Designing a minibinder against a Psychrobacter Sel1 repeat protein

The target was a Sel1 repeat family protein from Psychrobacter: MAQASLGSGYSLGRDGLSKDKVKSFYWFNKAAEQGHASSQYLTGFNYRDGSGVRQDYQKALYWLKKSSDQRYAPAQFSLGIMYSMGEGVRQNKSTAKEWFGKACDNGAQEGCNSYRRLNEQGY

The starting binder was: EEEEEEEFIEELIEEFEEELEENPDSEKVVNKYMSKLKKSGVSSSRISRKVYQVLMRYIALYLILRLSQ

In silico complex, binder last:
Amino acid sequence: MAQASLGSGYSLGRDGLSKDKVKSFYWFNKAAEQGHASSQYLTGFNYRDGSGVRQDYQKALYWLKKSSDQRYAPAQFSLGIMYSMGEGVRQNKSTAKEWFGKACDNGAQEGCNSYRRLNEQGY
Amino acid sequence: EEEEEEEFIEELIEEFEEELEENPDSEKVVNKYMSKLKKSGVSSSRISRKVYQVLMRYIALYLILRLSQ
């Protein structure tokens, strides 16, 4: 909890902290190792974009999958995007549709919309 | 035209951040701002997915700070 709060504080420049992507990633990664689903999502997101850390799609997939296993819808949606675009995996829109469906089931409305669009395209 | 769309999106995100601080019902706030995006005439699925990812990232960041009280 304190680790995740430091991560957010450095990301947003809040709670007496200046914006610092590297320190933000450091603290989110620490919290992710402790099993915090939202911190696992943010760690994976940062690896995907290279924010505060060297971009690494394999590590992004690893942390997003950990967060998804805890039913964290934003991570499930991000996995849908990665399969849809072939980031770190072979592109597969049927697999992307499945991830968007999981995100939809866990409350992410754009997951429902993305699932529907792919379904209409025959995937 | 791209500068106008980027400026619009930046303003939309600023409004979103202010509303999150006042109203912690994150899913309703996301849906509101996705609806504003749709009404603005920006219909590209690429842009919609990009904006949604930004909004969800911000929600995660703010909720973490709120729960640390």
């Amino acid at each position: 909890m304190a680790q995740a709060s430091l991560g957010s504080g450095y990301s947003l420049g809040r709670d007496g902290l200046s914006k610092d992507k590297v320190k933000s990633f450091y603290w989110f990664n620490k919290a992710a190792e402790q099993g915090h689903a939202s911190s696992q999502y943010l760690t994976g997101f940062n690896y995907r974009d290279g924010s505060g850390v060297r971009q690494d799609y394999q590590k992004a997939l690893y942390w997003l999958k950990k967060s998804s296993d805890q039913r964290y819808a934003p991570a499930q949606f991000s996995l849908g995007i990665m399969y849809s675009m072939g980031e770190g995996v072979r592109q597969n829109k049927s697999t992307a549709k499945e991830w968007f469906g999981k995100a939809c089931d866990n409350g992410a409305q754009e997951g429902c919309n993305s699932y529907r669009r792919l379904n209409e395209q025959g995937y | 035209e791209e500068e106008e769309e980027e400026e619009f999106i930046e303003e939309l995100i600023e409004e979103f951040e202010e509303e999150l601080e006042e109203n912690p019902d994150s899913e309703k706030v996301v849906n509101k701002y996705m609806s504003k995006l749709k009404k603005s005439g920006v219909s590209s699925s690429r842009i919609s997915r990009k904006v949604y990812q930004v909004l969800m990232r911000y929600i995660a960041l703010y909720l973490i700070l709120r729960l640390s009280q």

All structures and outcomes described here were predicted by computation, and none was checked by experiment.

The first mutant changed binder Ser40 to Ala and ranked level with the starting design. Neither side chain, in helix 2, kept contact with the target. Although binder Ser48 gained a hydrogen bond to target Glu110, the mutation was not kept.

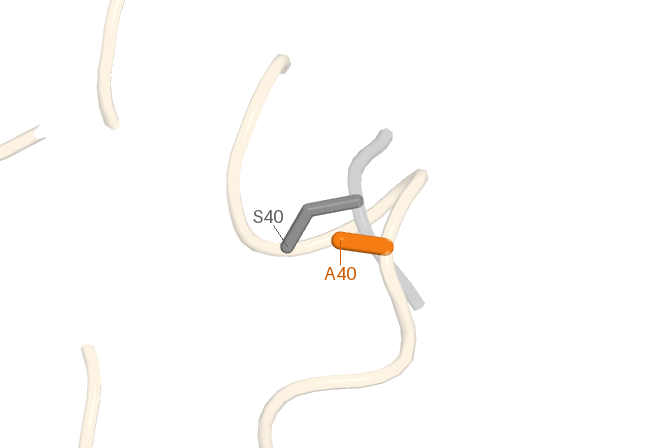
Ser40 to Ala, with the old side chain gray and the new one orange; target residues, blue in other close-ups, are too distant to appear. Here and below, any dashes link polar atoms that lie close in one sampled model; the text follows the consensus of the predictions, so the two can differ.

Changing Tyr62 to Ala, Leu65 to Tyr and Ser68 to Tyr gave a mutant that ranked lower. In helix 3, Tyr62 had lain against target Leu12 and hydrogen-bonded to Arg14, Leu65 had touched target Ser5, Ser8 and Arg14, and Ser68 had hydrogen-bonded to target Ser5. The mutant could not be placed reliably and was dropped. Either the lost ring or the added bulk may have been responsible.

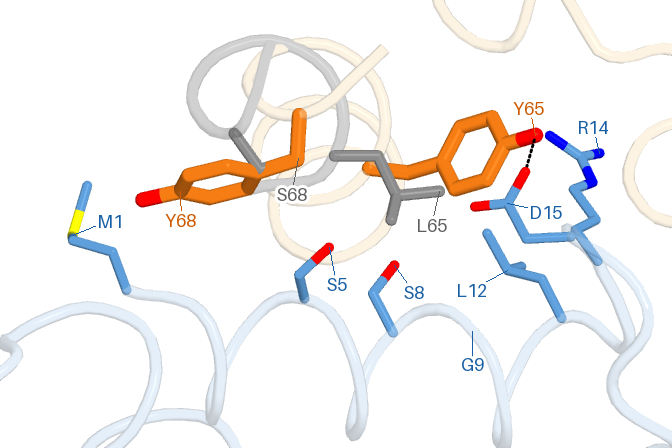
Leu65 to Tyr and Ser68 to Tyr, near target Ser5, Ser8, Leu12 and Arg14.

Val54 to Ser outperformed the starting design in silico and became the best design so far. Neither residue at this helix 3 position made a lasting contact with the target, so the contacts did not explain the gain.

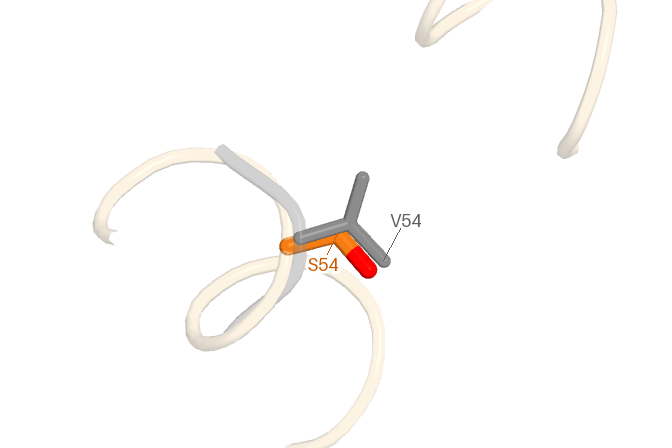
Val54 to Ser, with no target residue near enough to show.

The next mutant combined Tyr52 to Leu, Leu61 to Ala and Ile64 to Phe, and ranked far worse. Along helix 3, Tyr52 had rested on target Phe77, Ala108 and Glu110 and hydrogen-bonded to the Gln109 backbone. Leu61 had sat among target Ser8, Ser11, Leu12, Phe28 and Leu42, and Ile64 against target Ala4, Ser8 and His36. Alanine would cover little of the largely nonpolar Leu61 site, but with several changes and no dependable model of the complex, the cause remained uncertain.

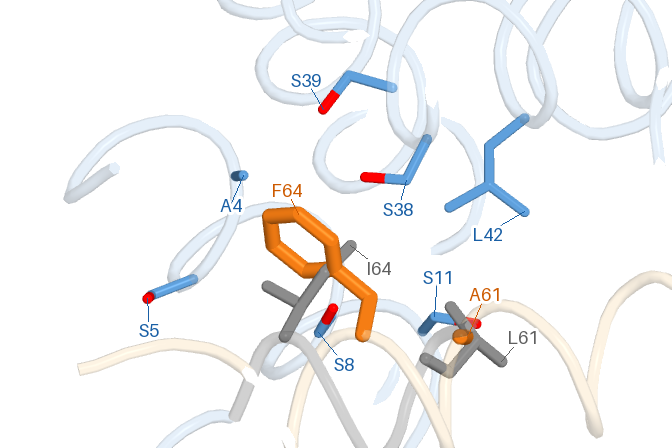
Ile64 to Phe and Leu61 to Ala, near target Ala4, Ser8, Ser11 and Leu42.

Arg49 to Phe underperformed in silico. The arginine, in helix 3, had lain against target Phe77 and Ile81, close to the like charge of target Arg117. Phenylalanine removed that charge and met target Ile81 and Phe100. This seemingly suitable chemistry did not account for the decline, and Arg49 stayed.

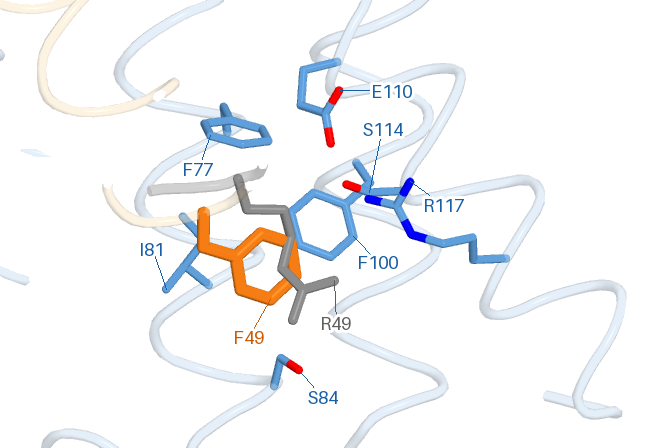
Arg49 to Phe, near target Phe77, Ile81, Phe100 and Arg117.

A mutant carrying Gln53 to Lys, Met56 to Leu, Leu61 to Gly and Leu65 to Ile ranked far lower. Its position on the target was uncertain, leaving only the old contacts as a guide. Gln53 had hydrogen-bonded to target Arg48, which might repel a lysine, while Met56 had touched target Pro74 and Leu65 target Ser5, Ser8 and Arg14. Glycine removed the Leu61 side chain entirely and may also have destabilized the helix.

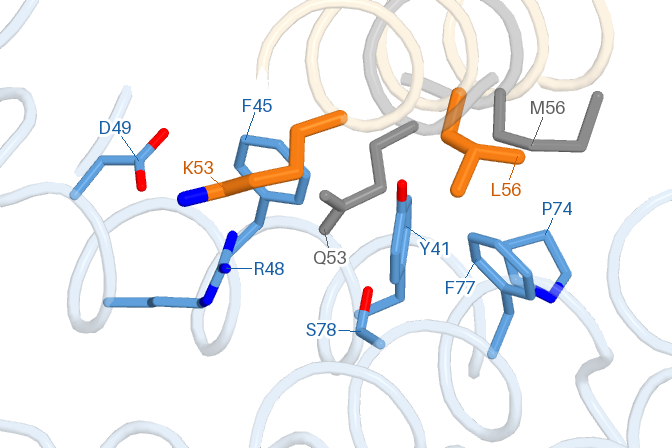
Gln53 to Lys and Met56 to Leu, overlaid on the earlier pose near target Phe45, Arg48, Pro74 and Phe77.

With Ser48 to Asn and Arg57 to Tyr, the binder ranked higher, and both helix 3 mutations were kept. Binder residue 48 only grazed target Glu110 before and after. Arg57 had hydrogen-bonded to target Ser11 and leaned on Phe45, whereas Tyr57 lay against target Leu42 and Phe45, hydrogen-bonded to Asn46 and made a backbone hydrogen bond with Tyr41. A ring with a polar tip plausibly suited this mixed surface, though it was not tested alone. Elsewhere, binder Lys38 gained a salt bridge to target Glu110, and binder Ser45 a hydrogen bond to target Arg117.

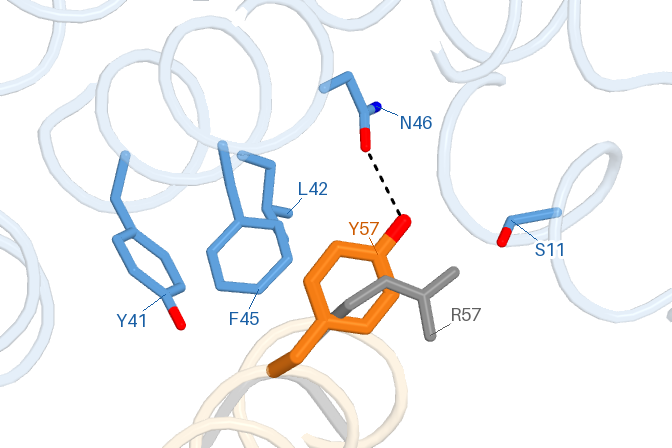
Arg57 to Tyr, near target Ser11, Tyr41, Leu42, Phe45 and Asn46.

Pairing Ser45 to Val with Arg49 to Phe left the ranking essentially unchanged. Valine, in helix 3, gave up the hydrogen bond to target Arg117 but still touched it, and Phe49 reached target Phe77, Ile81, Met85 and Phe100. The wider nonpolar contact brought no net gain, and the pair was set aside.

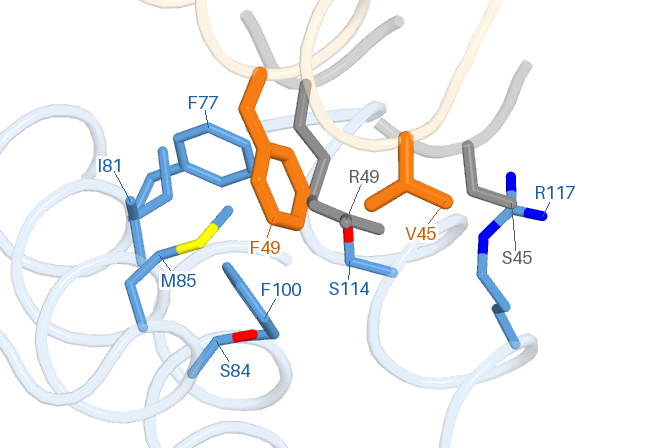
Arg49 to Phe and Ser45 to Val, near target Phe77, Ile81, Met85, Phe100 and Arg117.

Arg49 to Phe alone, now in the design containing Tyr57, ranked worse. The ring retained arginine's contacts with target Phe77 and Phe100 and added Ile81 and Ser114, but binder Ser45 lost its packing against target Arg117. Comparison with the preceding mutant suggested that Phe49 was better tolerated with valine a helical turn away.

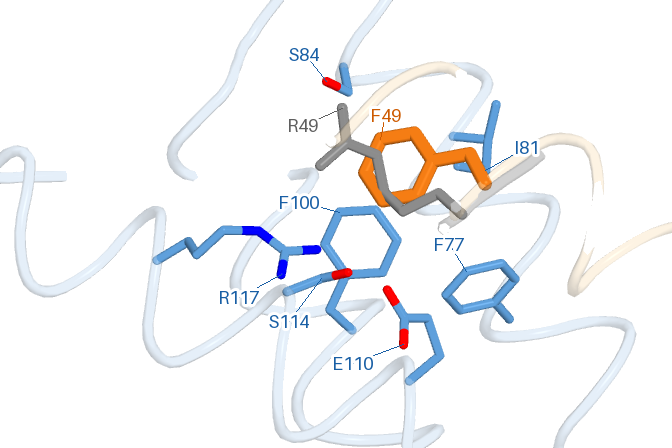
Arg49 to Phe, near target Phe77, Ile81, Phe100, Ser114 and Arg117.

Ser45 to Val, Met56 to Leu and Tyr58 to Leu together ranked better and were carried forward. Val45 stayed against target Arg117, Leu56 took methionine's place on target Pro74, and binder residue 58 had no persistent contact in either form. Binder Arg49 left target Phe77 and gained a hydrogen bond to Ser114. The less flexible leucine may have suited the proline ring, but no single mutation could be credited.

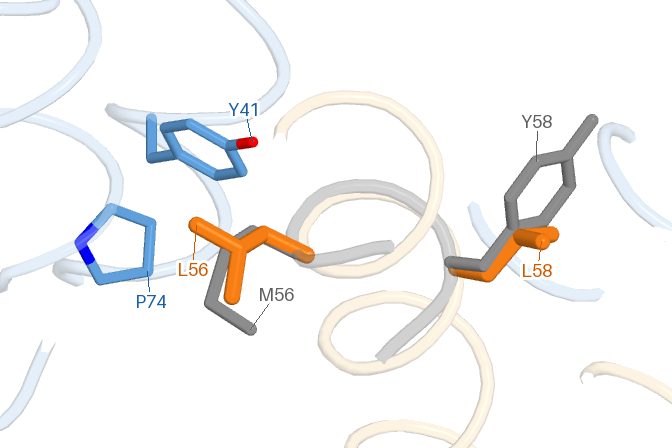
Met56 to Leu and Tyr58 to Leu, with target Tyr41 and Pro74.

A mutant with Glu1 to Ser, Lys28 to Arg, Arg49 to Phe and Ile59 to Ala outperformed the best design so far in silico and replaced it. Of these positions, only 49 engaged the target. Phenylalanine traded the hydrogen bond to target Ser114 for packing, kept Ile81 and Phe100, added Phe77 and removed the positive charge beside Arg117. Because Phe49 alone had twice lowered the ranking, the gain may have depended on the accompanying mutations or on earlier ones such as Val45.

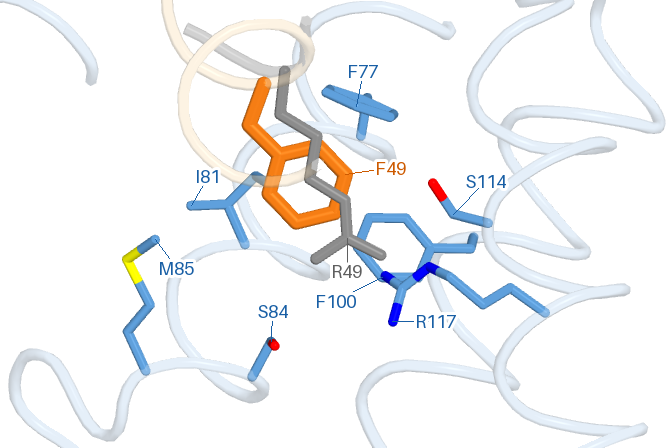
Arg49 to Phe, near target Phe77, Ile81, Met85, Phe100 and Ser114.

Leu61 to Asp ranked far lower. Leucine had nestled among target Ser11, Leu12, Phe28 and Leu42, with a backbone hydrogen bond to Ser8. In the mutant the binder shifted, and Asp61 instead formed a salt bridge with target Arg48, hydrogen-bonded to Ser78 and touched Phe77 and Ile81. Burying a charge in the original hydrophobic site was probably too costly, and the new polar contacts did not compensate.

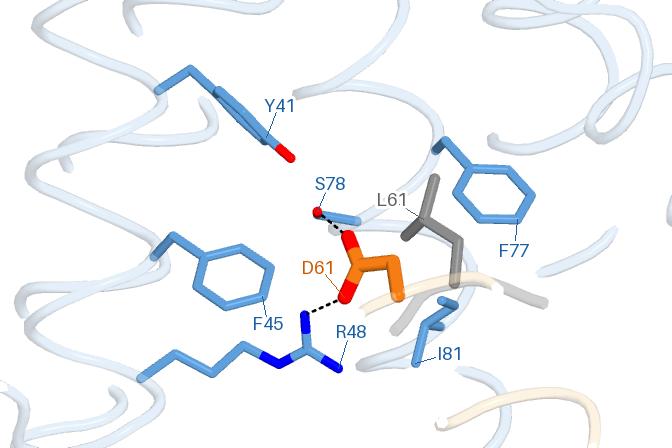
Leu61 to Asp, with the old binder overlaid on the new pose near target Arg48, Phe77, Ser78 and Ile81.

Phe49 to Tyr ranked about the same as the best design so far. Tyrosine preserved the ring's contacts and added hydrogen bonds to target Ser114 and Arg117. These may merely have replaced bonds to water, and Phe49 was retained.

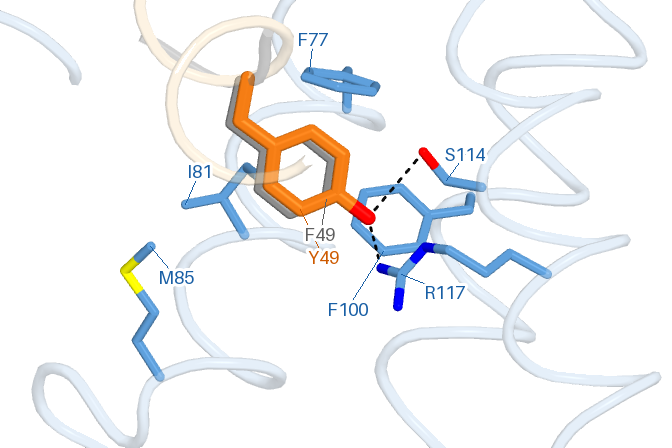
Phe49 to Tyr, near target Phe77, Ile81, Phe100, Ser114 and Arg117.

Combining Glu17 to Asp, Glu21 to Ala and Phe49 to Leu made no real difference to the ranking. Helix 1 lost a glancing contact from Glu17 to target Leu12 and the salt bridge from Glu21 to target Arg14. Leu49 held target Phe77 and Ile81 but no longer reached Phe100 or Ser114. The lost contacts thus appeared dispensable in this combination, although the mutant was not adopted.

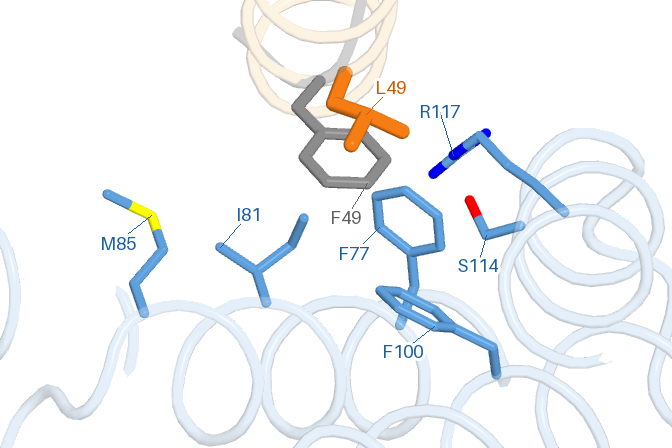
Phe49 to Leu, near target Phe77, Ile81 and Phe100.

Val45 to Trp also ranked on a par with the best design so far. Like valine, the much larger indole rested only on target Arg117, suggesting room at this position but little to gain from filling it. Valine stayed.

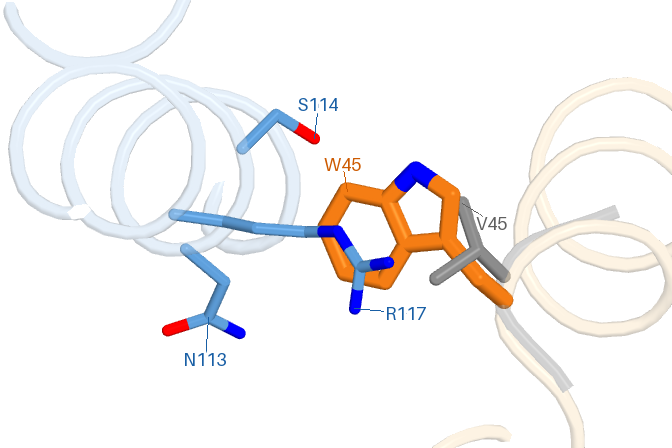
Val45 to Trp, near target Asn113, Ser114 and Arg117.

Asn31 to Phe, Met34 to Lys and Ile64 to Leu together underperformed by a wide margin in silico. In helix 2, Phe31 lost asparagine's faint contact with target Gln109, and Lys34 only brushed target Gln109 and Glu110, where methionine had packed against Glu110. Binder Lys38 also lost its salt bridge to that glutamate. Leu64 kept target Ala4 but exchanged packing on Ser8 for a backbone hydrogen bond with Ser5. Disruption at either site could have caused the fall.

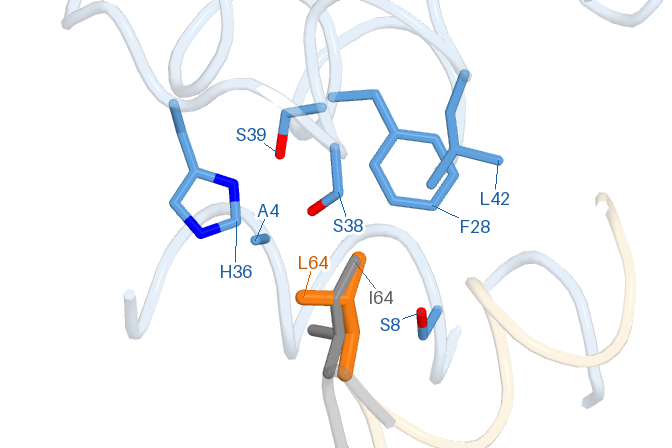
Ile64 to Leu, near target Ala4, Ser8, Phe28 and Leu42.

The best design overall ranked far higher than the starting binder. It carried Glu1 to Ser, Lys28 to Arg, Ser45 to Val, Ser48 to Asn, Arg49 to Phe, Val54 to Ser, Met56 to Leu, Arg57 to Tyr, Tyr58 to Leu and Ile59 to Ala, and its interface was predicted with confidence.

Its sequence was: SEEEEEEFIEELIEEFEEELEENPDSERVVNKYMSKLKKSGVSSVRINFKVYQSLLYLAALYLILRLSQ

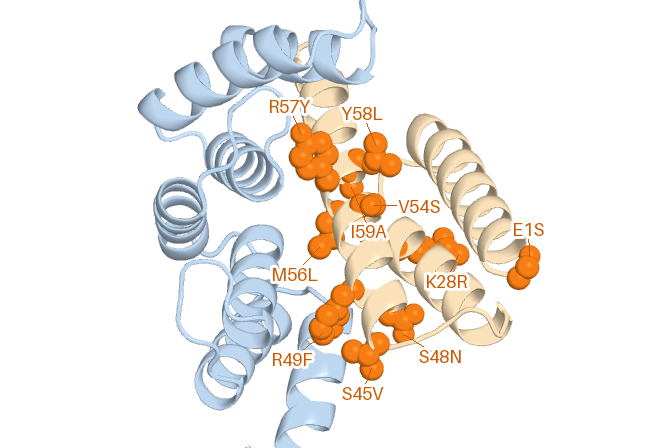
The final complex, with the target pale blue, the binder pale orange and side chains that differ from the start as orange spheres.

The predictions favored a binder that laid a mostly nonpolar face of helix 3 along this target. The clearest preference was for leucine at binder position 61, against target Leu12, Phe28 and Leu42. The best design also placed Tyr57 on target Leu42, Phe45 and Asn46, Ala60 on target Tyr41 and Leu42, Leu56 on target Pro74, and Tyr52 and Gln53 around target Phe77. Farther along, binder Tyr62, Ile64 and Leu65 covered the target's stretch from Ala4 to Arg14, while Met34 and Lys38 in helix 2 met target Glu110. Most of these positions were varied only in groups or not at all, so their separate contributions remained unknown.

In the later designs, binder position 49 accepted Phe, Tyr or Leu against target Phe77 and Ile81, although arginine had ranked above phenylalanine in earlier ones, and position 45 accepted Val or Trp. The predictions disfavored aspartate at binder position 61, along with combinations that shrank Leu61 or Tyr62 or replaced Met34 and Ile64. Extra bulk or hydrogen bonds near target Arg117 brought no predicted advantage on their own.